# Redesigning a minibinder for a family 19 glycoside hydrolase

The target is a glycoside hydrolase family 19 catalytic domain-containing protein, possibly just one domain of it: MGAGKYAKPLEDACIRFGITTPLQHAHFLAQVAHESDGFATATEYASGRAYEGRADLGNTKPGDGVRFKGRGLIQLTGRANYQAYSLDLYGDDRCVQNPAMVAQLPDAALAAGWFWKTHRLNELADQDSVVKVTRRINGGTNGLDDRTKRLAQAKKLIAALGDR

The starting design is an 83-residue helical minibinder: MSRNERRLIRRLARSSSPAIRRYARALRRYFRVRDDPRSSRAERERALDRVAEAFYRAAGDMPPEEFILQQYLLLQLRARFAA

The predicted pose of the binder on its target:
Amino acid sequence: MGAGKYAKPLEDACIRFGITTPLQHAHFLAQVAHESDGFATATEYASGRAYEGRADLGNTKPGDGVRFKGRGLIQLTGRANYQAYSLDLYGDDRCVQNPAMVAQLPDAALAAGWFWKTHRLNELADQDSVVKVTRRINGGTNGLDDRTKRLAQAKKLIAALGDR
Amino acid sequence: MSRNERRLIRRLARSSSPAIRRYARALRRYFRVRDDPRSSRAERERALDRVAEAFYRAAGDMPPEEFILQQYLLLQLRARFAA
Repeated sequence: MGAGKYAKPLEDACIRFGITTPLQHAHFLAQVAHESDGFATATEYASGRAYEGRADLGNTKPGDGVRFKGRGLIQLTGRANYQAYSLDLYGDDRCVQNPAMVAQLPDAALAAGWFWKTHRLNELADQDSVVKVTRRINGGTNGLDDRTKRLAQAKKLIAALGDR
Repeated sequence: MSRNERRLIRRLARSSSPAIRRYARALRRYFRVRDDPRSSRAERERALDRVAEAFYRAAGDMPPEEFILQQYLLLQLRARFAA
């Protein structure tokens, strides 16, 4: 499954959720690429059992960890996030009732843009802090080397475009 | 067109994928139109739309790192055009 199907949806998500500056784009794409395993997947490989009972994710009902495992290009995780996303995008709980839809387009890209805006990640991208962006996305520095490498590649292109 | 932009286009033009080669041609055309002071805003917009269309068709043939780079490029070109 190639990355090509995400091209226009990612562009649309950036427009919809106010991801507009060169630095914001570079940080956003670096994180999305990392979280999606280079666009190889929009569904977490693990079962989700590790998230059972996690109150910080809102996983308070039996089976919630498995049901609300990571989906979409940003790996949206947890009942609370699925509920907030569903309400904001659709005005109802459809993504809680059918969490698998978050792994499909357009939600796989929309959830990434929505998460970015909701968690004010533009502010951290504007500070050019891949560490702070990473911590807000995953609570730690998991994958920081990869995210930093992807960010550096995007910044190299910025310099090339500004040549003329 | 900058030296780095020419280098990018040459690299893409050598791809075994016809779709990626068509994308390289659309990019070259856009940069020519962008850099020509006689070009109208409408001509620049049409040329950029053709880059986007060619990218969408070529993206599935790109390795992940190439896709990320070209996606980023398209976002930047559109942001600069809208400014």

The site is mostly helical. The binder's helix 4 lies across target residues A7, E11, H25 and L29 and reaches A154, L157 and L161 near the target's C terminus. Helix 3 of the binder meets the target's N-terminal helix, while helix 1 touches the C-terminal end. All complexes described here are computer models, and the binding outcomes are predicted from them rather than measured.

## Variant 1

The substitution is A to R at position 79, in helix 4, where the alanine only grazes target T20 and H25. The variant ranks better and becomes the best design so far. R79 rests against target P22, so the gain probably comes from a longer side chain reaching surface that a methyl group cannot.

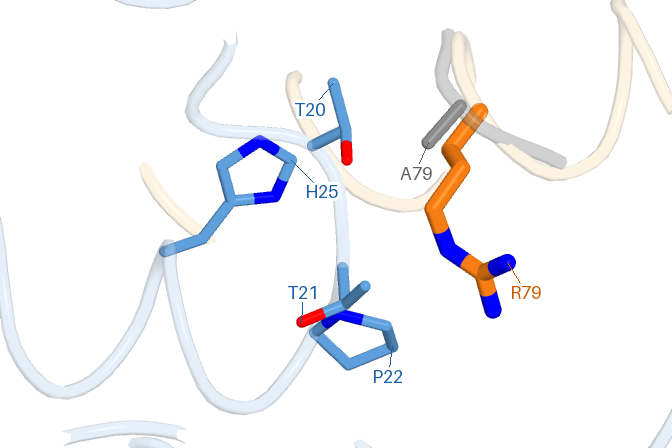
A to R at position 79 beside target T20, T21, P22 and H25, with the old side chain gray, the new one orange and target residues blue. Throughout, dashed lines are the polar contacts of just the one model drawn; a bond that most other predictions lack is treated as absent in the text.

## Variant 2

This variant combines D to E at position 35 with Y to V at position 56. D35, in helix 2, has no lasting contact with the target. Y56, in helix 3, lies against target A7 and K8 and hydrogen-bonds to E11.

The pair is expected to hurt badly and is dropped. No reliable binding arrangement emerges, so there are no new contacts to read. Valine lacks tyrosine's reach and hydroxyl, making it the likelier cause, though the two substitutions are not separated.

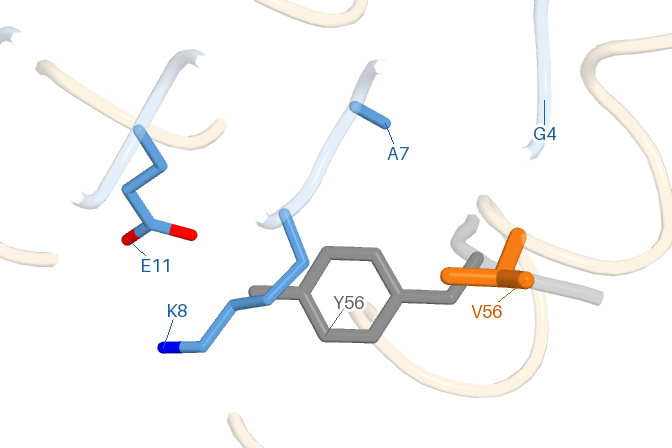
Y to V at position 56, with target G4, A7, K8 and E11.

## Variant 3

Here the substitution is Y to W at position 56, alone, replacing the ring that touches target A7, K8 and E11. It ranks worse, and tyrosine stays. Tryptophan keeps only the K8 contact, and the binder's Y72 also loses target A154. Aromatic bulk seems insufficient here, perhaps because tyrosine can cover A7 while presenting its hydroxyl to E11.

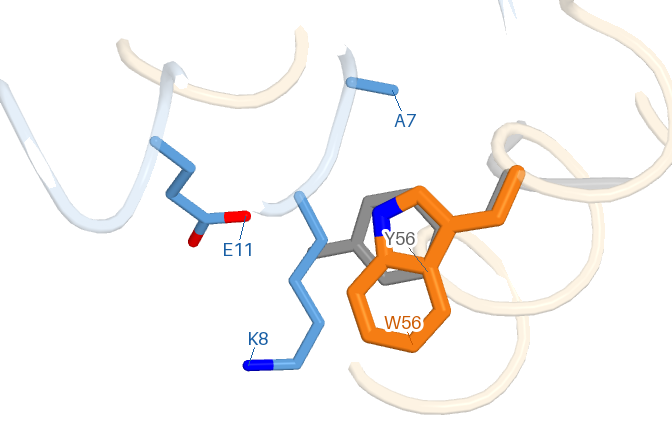
Y to W at position 56, with target A7, K8 and E11.

## Variant 4

Helix 4 receives E to P at position 65 and Y to L at position 72. E65 makes no consistent target contact. Y72 hydrogen-bonds to the backbone of target P22 and packs against P22, H25, A26, L29, A154, L157 and I158.

The ranking is essentially unchanged, and neither is adopted. P65 brushes target Q153, while L72 retains H25, A154, L157 and I158. Hydrophobic packing at 72 may matter more than the hydrogen bond, unless the proline is offsetting a loss.

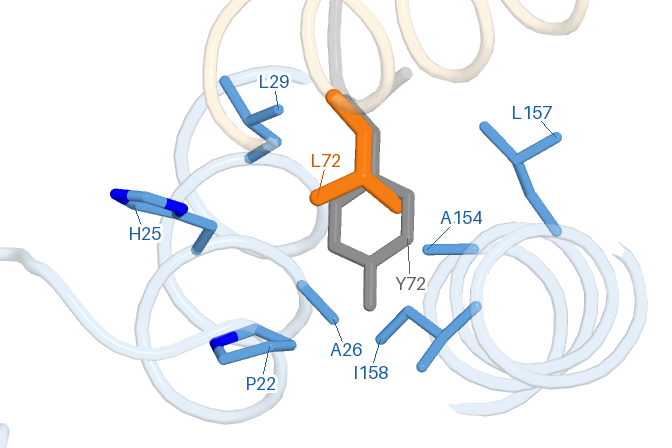
Y to L at position 72, with target P22, H25, A26, L29, A154, L157 and I158.

## Variant 5

In helix 1, the substitution is N to R at position 4, where the asparagine touches target A160. This is expected to hurt, so it is not kept. Arginine preserves that contact and adds hydrogen bonds to the backbone of target A159 and A160. The contacts do not explain the decline.

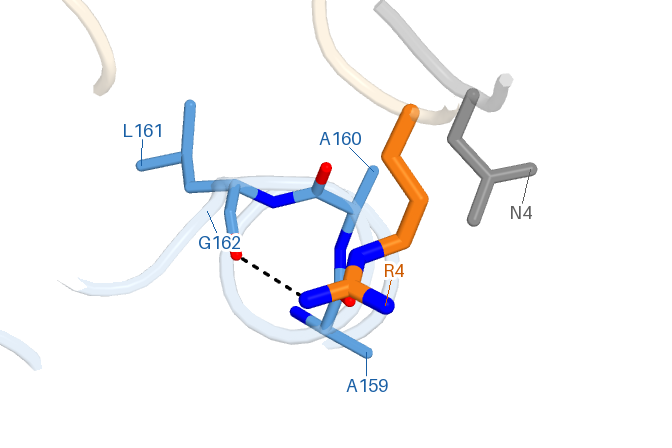
N to R at position 4, with target A159, A160, L161 and G162.

## Variant 6

Next come E to N at position 65 and L to F at position 73. E65 has no settled partner, and L73 sits against target L161.

The variant ranks far worse and is discarded. N65 touches target Q153 and F73 still meets L161, but the binder's Y72 loses its hydrogen bond to P22 and its packing against L29 and A154. The larger ring may displace helix 4, although the asparagine could also contribute.

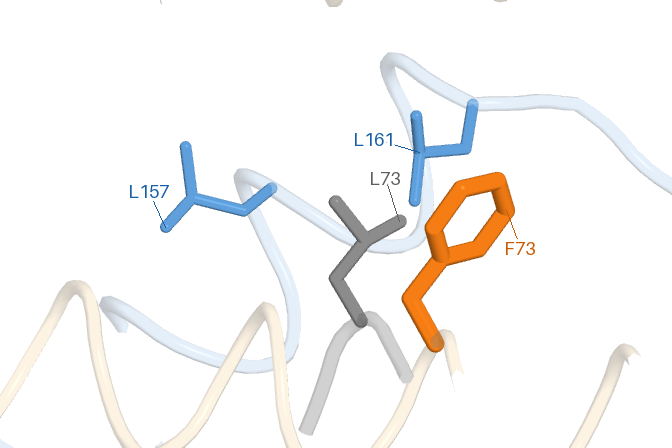
L to F at position 73, with target L157 and L161.

## Variant 7

The substitution R to I at position 80 replaces a helix 4 residue that leans on target L161 and R164. It ranks worse, leaving arginine in place. Isoleucine holds no steady contact with the target. Although it is more hydrophobic, it is probably too short to reach this edge of the site.

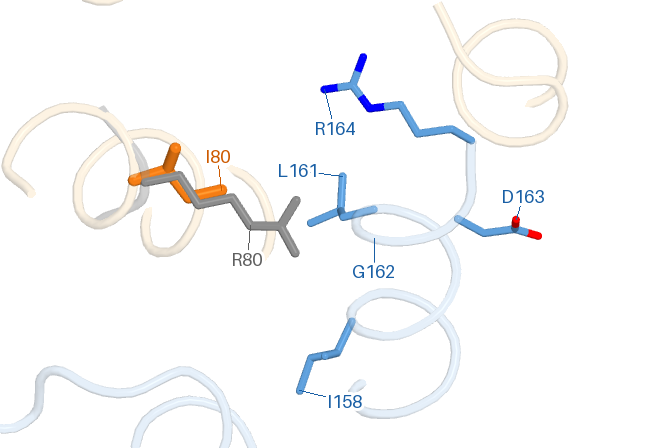
R to I at position 80, with target I158, L161, G162, D163 and R164.

## Variant 8

This variant makes L to F at position 75, where the leucine nestles against target E11, C14 and H25. It is expected to hurt considerably and is not carried forward.

Phenylalanine keeps H25 but trades E11 and C14 for I15 and T20. The binder's I68 loses target A33 and F39, and Y72 loses its hydrogen bond to P22, though some contacts form elsewhere. The ring likely cannot fit where leucine does, forcing the helix to adjust.

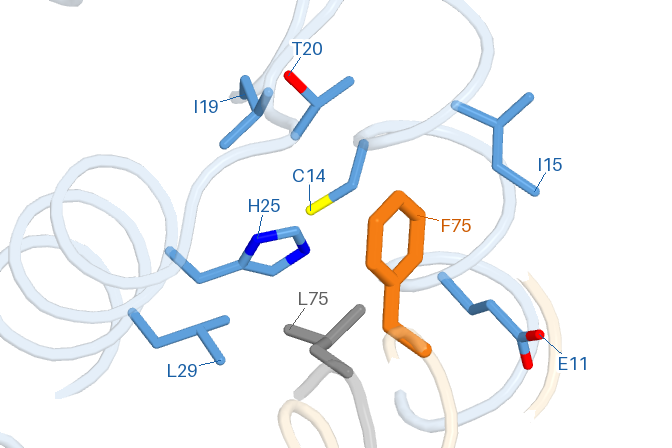
L to F at position 75, with target E11, C14, I15, I19, T20, H25 and L29.

## Variant 9

The substitution is L to A at position 69, in helix 4, where the leucine contacts target Q153 and L157. The variant ranks far better and is now the best design so far.

Alanine still touches L157, and the binder shifts on the target. Binder L8, P64 and E65 pick up target L161, F39 and Q153, respectively, while binder N4, F55 and I68 lose A160, A7 and A33. Those same gains appear in variant 8, so they cannot be the whole explanation. More plausibly, leucine crowds the target's C-terminal helix and alanine lets the binder settle.

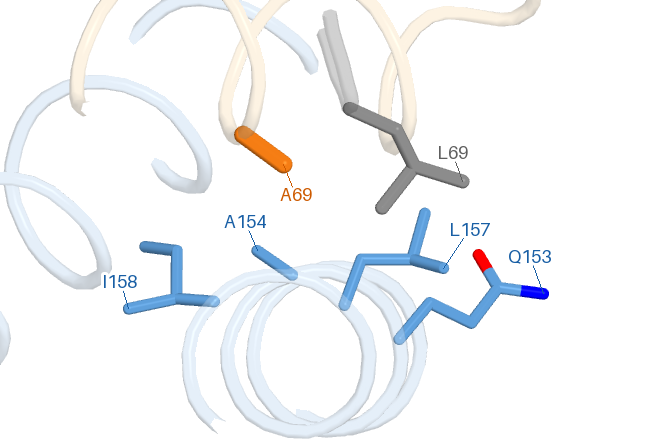
L to A at position 69, with target Q153, A154, L157 and I158.

## Variant 10

Now the substitution is Q to R at position 71. This helix 4 glutamine hydrogen-bonds to the backbone of target A7 and packs against L10, E11 and H25. The result ranks far worse, and arginine is rejected.

R71 forms a salt bridge with target E11 and touches L29, but gives up A7, L10 and H25. Binder F67 and Y72 also lose L10 and H25, respectively. A long, charged side chain probably fits poorly in this partly hydrophobic spot, even with a partner for its charge.

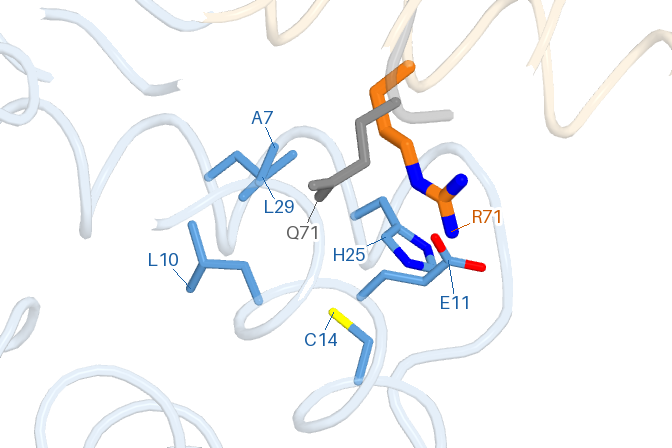
Q to R at position 71, with target A7, L10, E11, C14, H25 and L29.

## Variant 11

This variant pairs P to D at position 64 with Q to L at position 71. P64, at the start of helix 4, touches target G38 and F39, while Q71 contacts A7, L10, E11 and H25. Together they are expected to help, and both enter the best design so far.

D64 keeps the proline's contacts and adds a salt bridge to target R150. L71 gives up the hydrogen bond to A7, retains the other contacts and adds L29. Binder F55 and L74 also gain target A7 and E11, respectively. The charge pairing, the hydrophobic packing or both could account for the improvement.

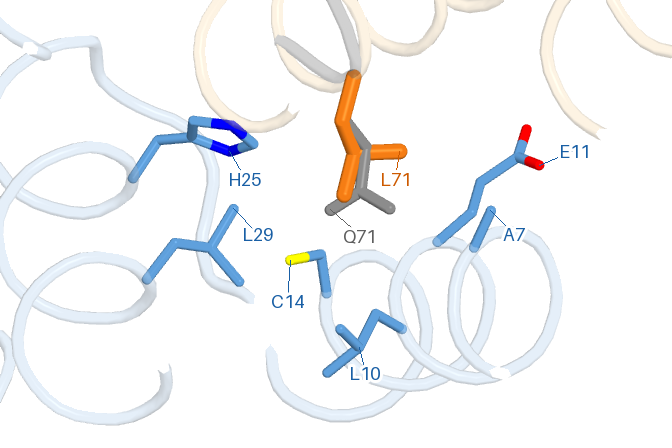
Q to L at position 71, with target A7, L10, E11, C14, H25 and L29.

## Variant 12

Helix 3 takes Y to Q at position 56 and G to A at position 60. Y56 packs against target A7, K8 and E11 and hydrogen-bonds to E11. G60 makes a backbone-to-backbone hydrogen bond with target M1.

The combination ranks worse, and neither is retained. Both new residues merely skim the target's N-terminal region, and both hydrogen bonds disappear. A new salt bridge from binder E65 to target R150 does not rescue the variant. Given the earlier results at 56, losing tyrosine is the likelier problem.

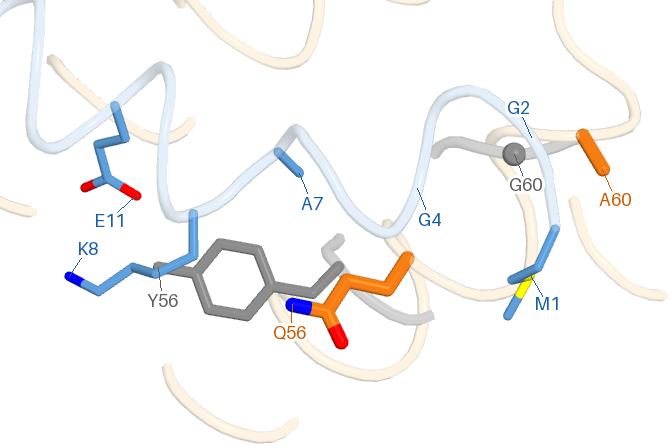
Y to Q at position 56 and G to A at position 60, with target M1, G2, G4, A7, K8 and E11.

## Variant 13

The substitution F to M at position 55 replaces a helix 3 ring that touches target A7. It ranks about level with the best design so far, which stays as it is. Methionine makes no persistent contact, while binder E65 moves from target L157 to R150. The ring's contact with A7 appears dispensable, or is balanced by such adjustments.

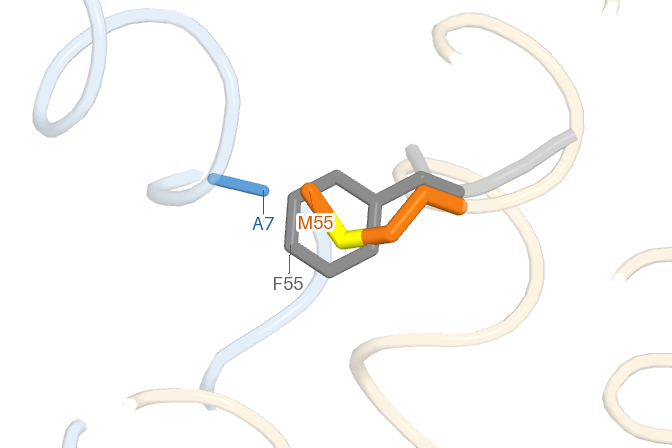
F to M at position 55, with target A7.

## Variant 14

Here the substitution is G to L at position 60, where the glycine's backbone hydrogen-bonds to target M1. It is expected to make little difference and is not adopted. Leucine only brushes target M1, G2 and G4, the hydrogen bond is gone, and binder E65 again pairs with R150. The bond to the target's terminus probably adds little, which further implicates position 56 in variant 12.

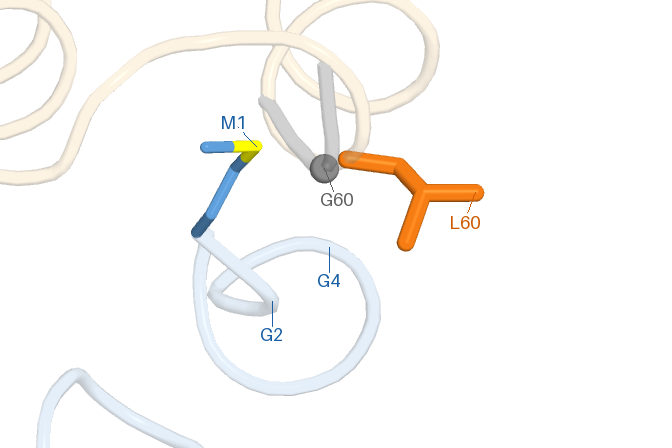
G to L at position 60, with target M1, G2 and G4.

## Variant 15

This variant combines A to N at position 59, in helix 3, with E to I at position 66, in helix 4. A59 lightly touches target A3, G4 and A7, and E66 lies against L157.

The pair is expected to hurt, so both are set aside. N59 packs against G4 and A7 and hydrogen-bonds to the G4 backbone, while I66 keeps L157. However, binder Y56 loses its packing against target E11, and binder L8 loses L161. Those losses may outweigh the new bond, but neither substitution can be singled out.

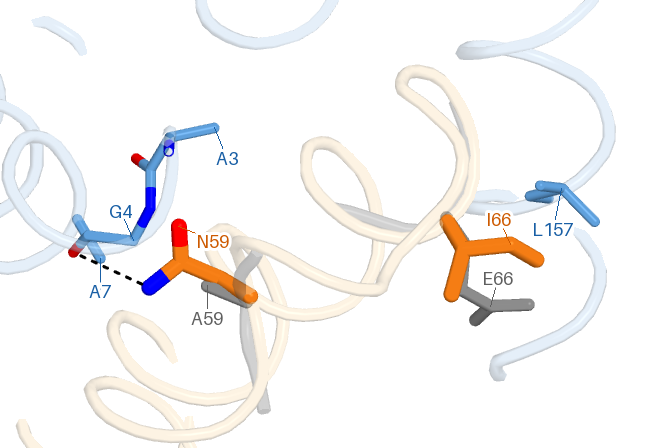
A to N at position 59 and E to I at position 66, with target A3, G4, A7 and L157.

## Variant 16

The substitution is L to N at position 71, where the leucine packs against target L10, E11, H25 and L29. It ranks worse, and leucine remains. Asparagine hydrogen-bonds to H25 and keeps L29 but loses L10 and E11, while binder L75 loses target C14. Together with the arginine result, this suggests that filling the space with a nonpolar side chain matters more than adding a polar interaction.

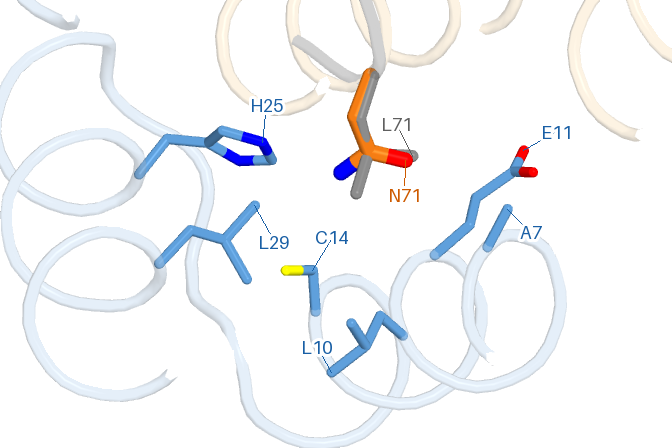
L to N at position 71, with target A7, L10, E11, C14, H25 and L29.

## The final design

The best design overall is variant 11: MSRNERRLIRRLARSSSPAIRRYARALRRYFRVRDDPRSSRAERERALDRVAEAFYRAAGDMPDEEFIAQLYLLLQLRRRFAA

It carries P to D at position 64, L to A at position 69, Q to L at position 71 and A to R at position 79. It ranks far better than the starting design, and its interface is predicted with confidence.

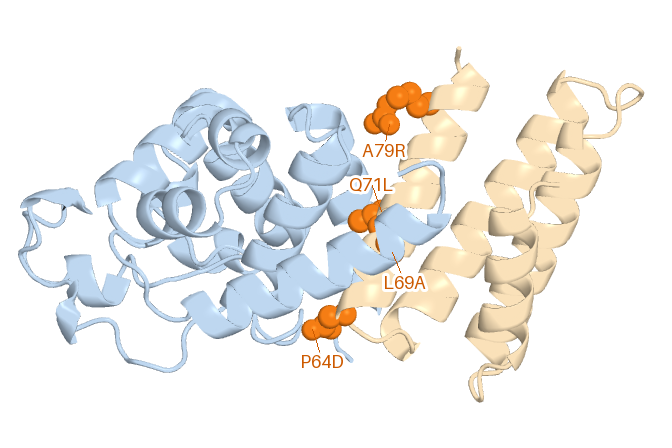
The final complex, with the target pale blue, the binder pale orange and the side chains that differ from the start as orange spheres.

## What this target wants

The predictions favor a closely fitted helix 4, with a small residue at binder position 69 facing target L157. They favor leucine at 71, against target L10, H25 and L29, and leucine at 75, against E11 and C14. Position 72 seems to suit a sizeable hydrophobic side chain, and binder F67, I68 and L73 extend the packing.

Around this core, the models prefer tyrosine at binder position 56, hydrogen-bonded to target E11, which also forms a salt bridge with binder R78. Long arginines are favored at 79 and 80. Aspartate at 64 complements target R150, though its contribution is never isolated. Binder positions 55 and 60 appear more tolerant.

The predictions argue against arginine or asparagine at 71, against replacing Y56, and against phenylalanine at 75 and possibly 73. An extra hydrogen bond or salt bridge is not in itself expected to help, especially when it costs the packing around it.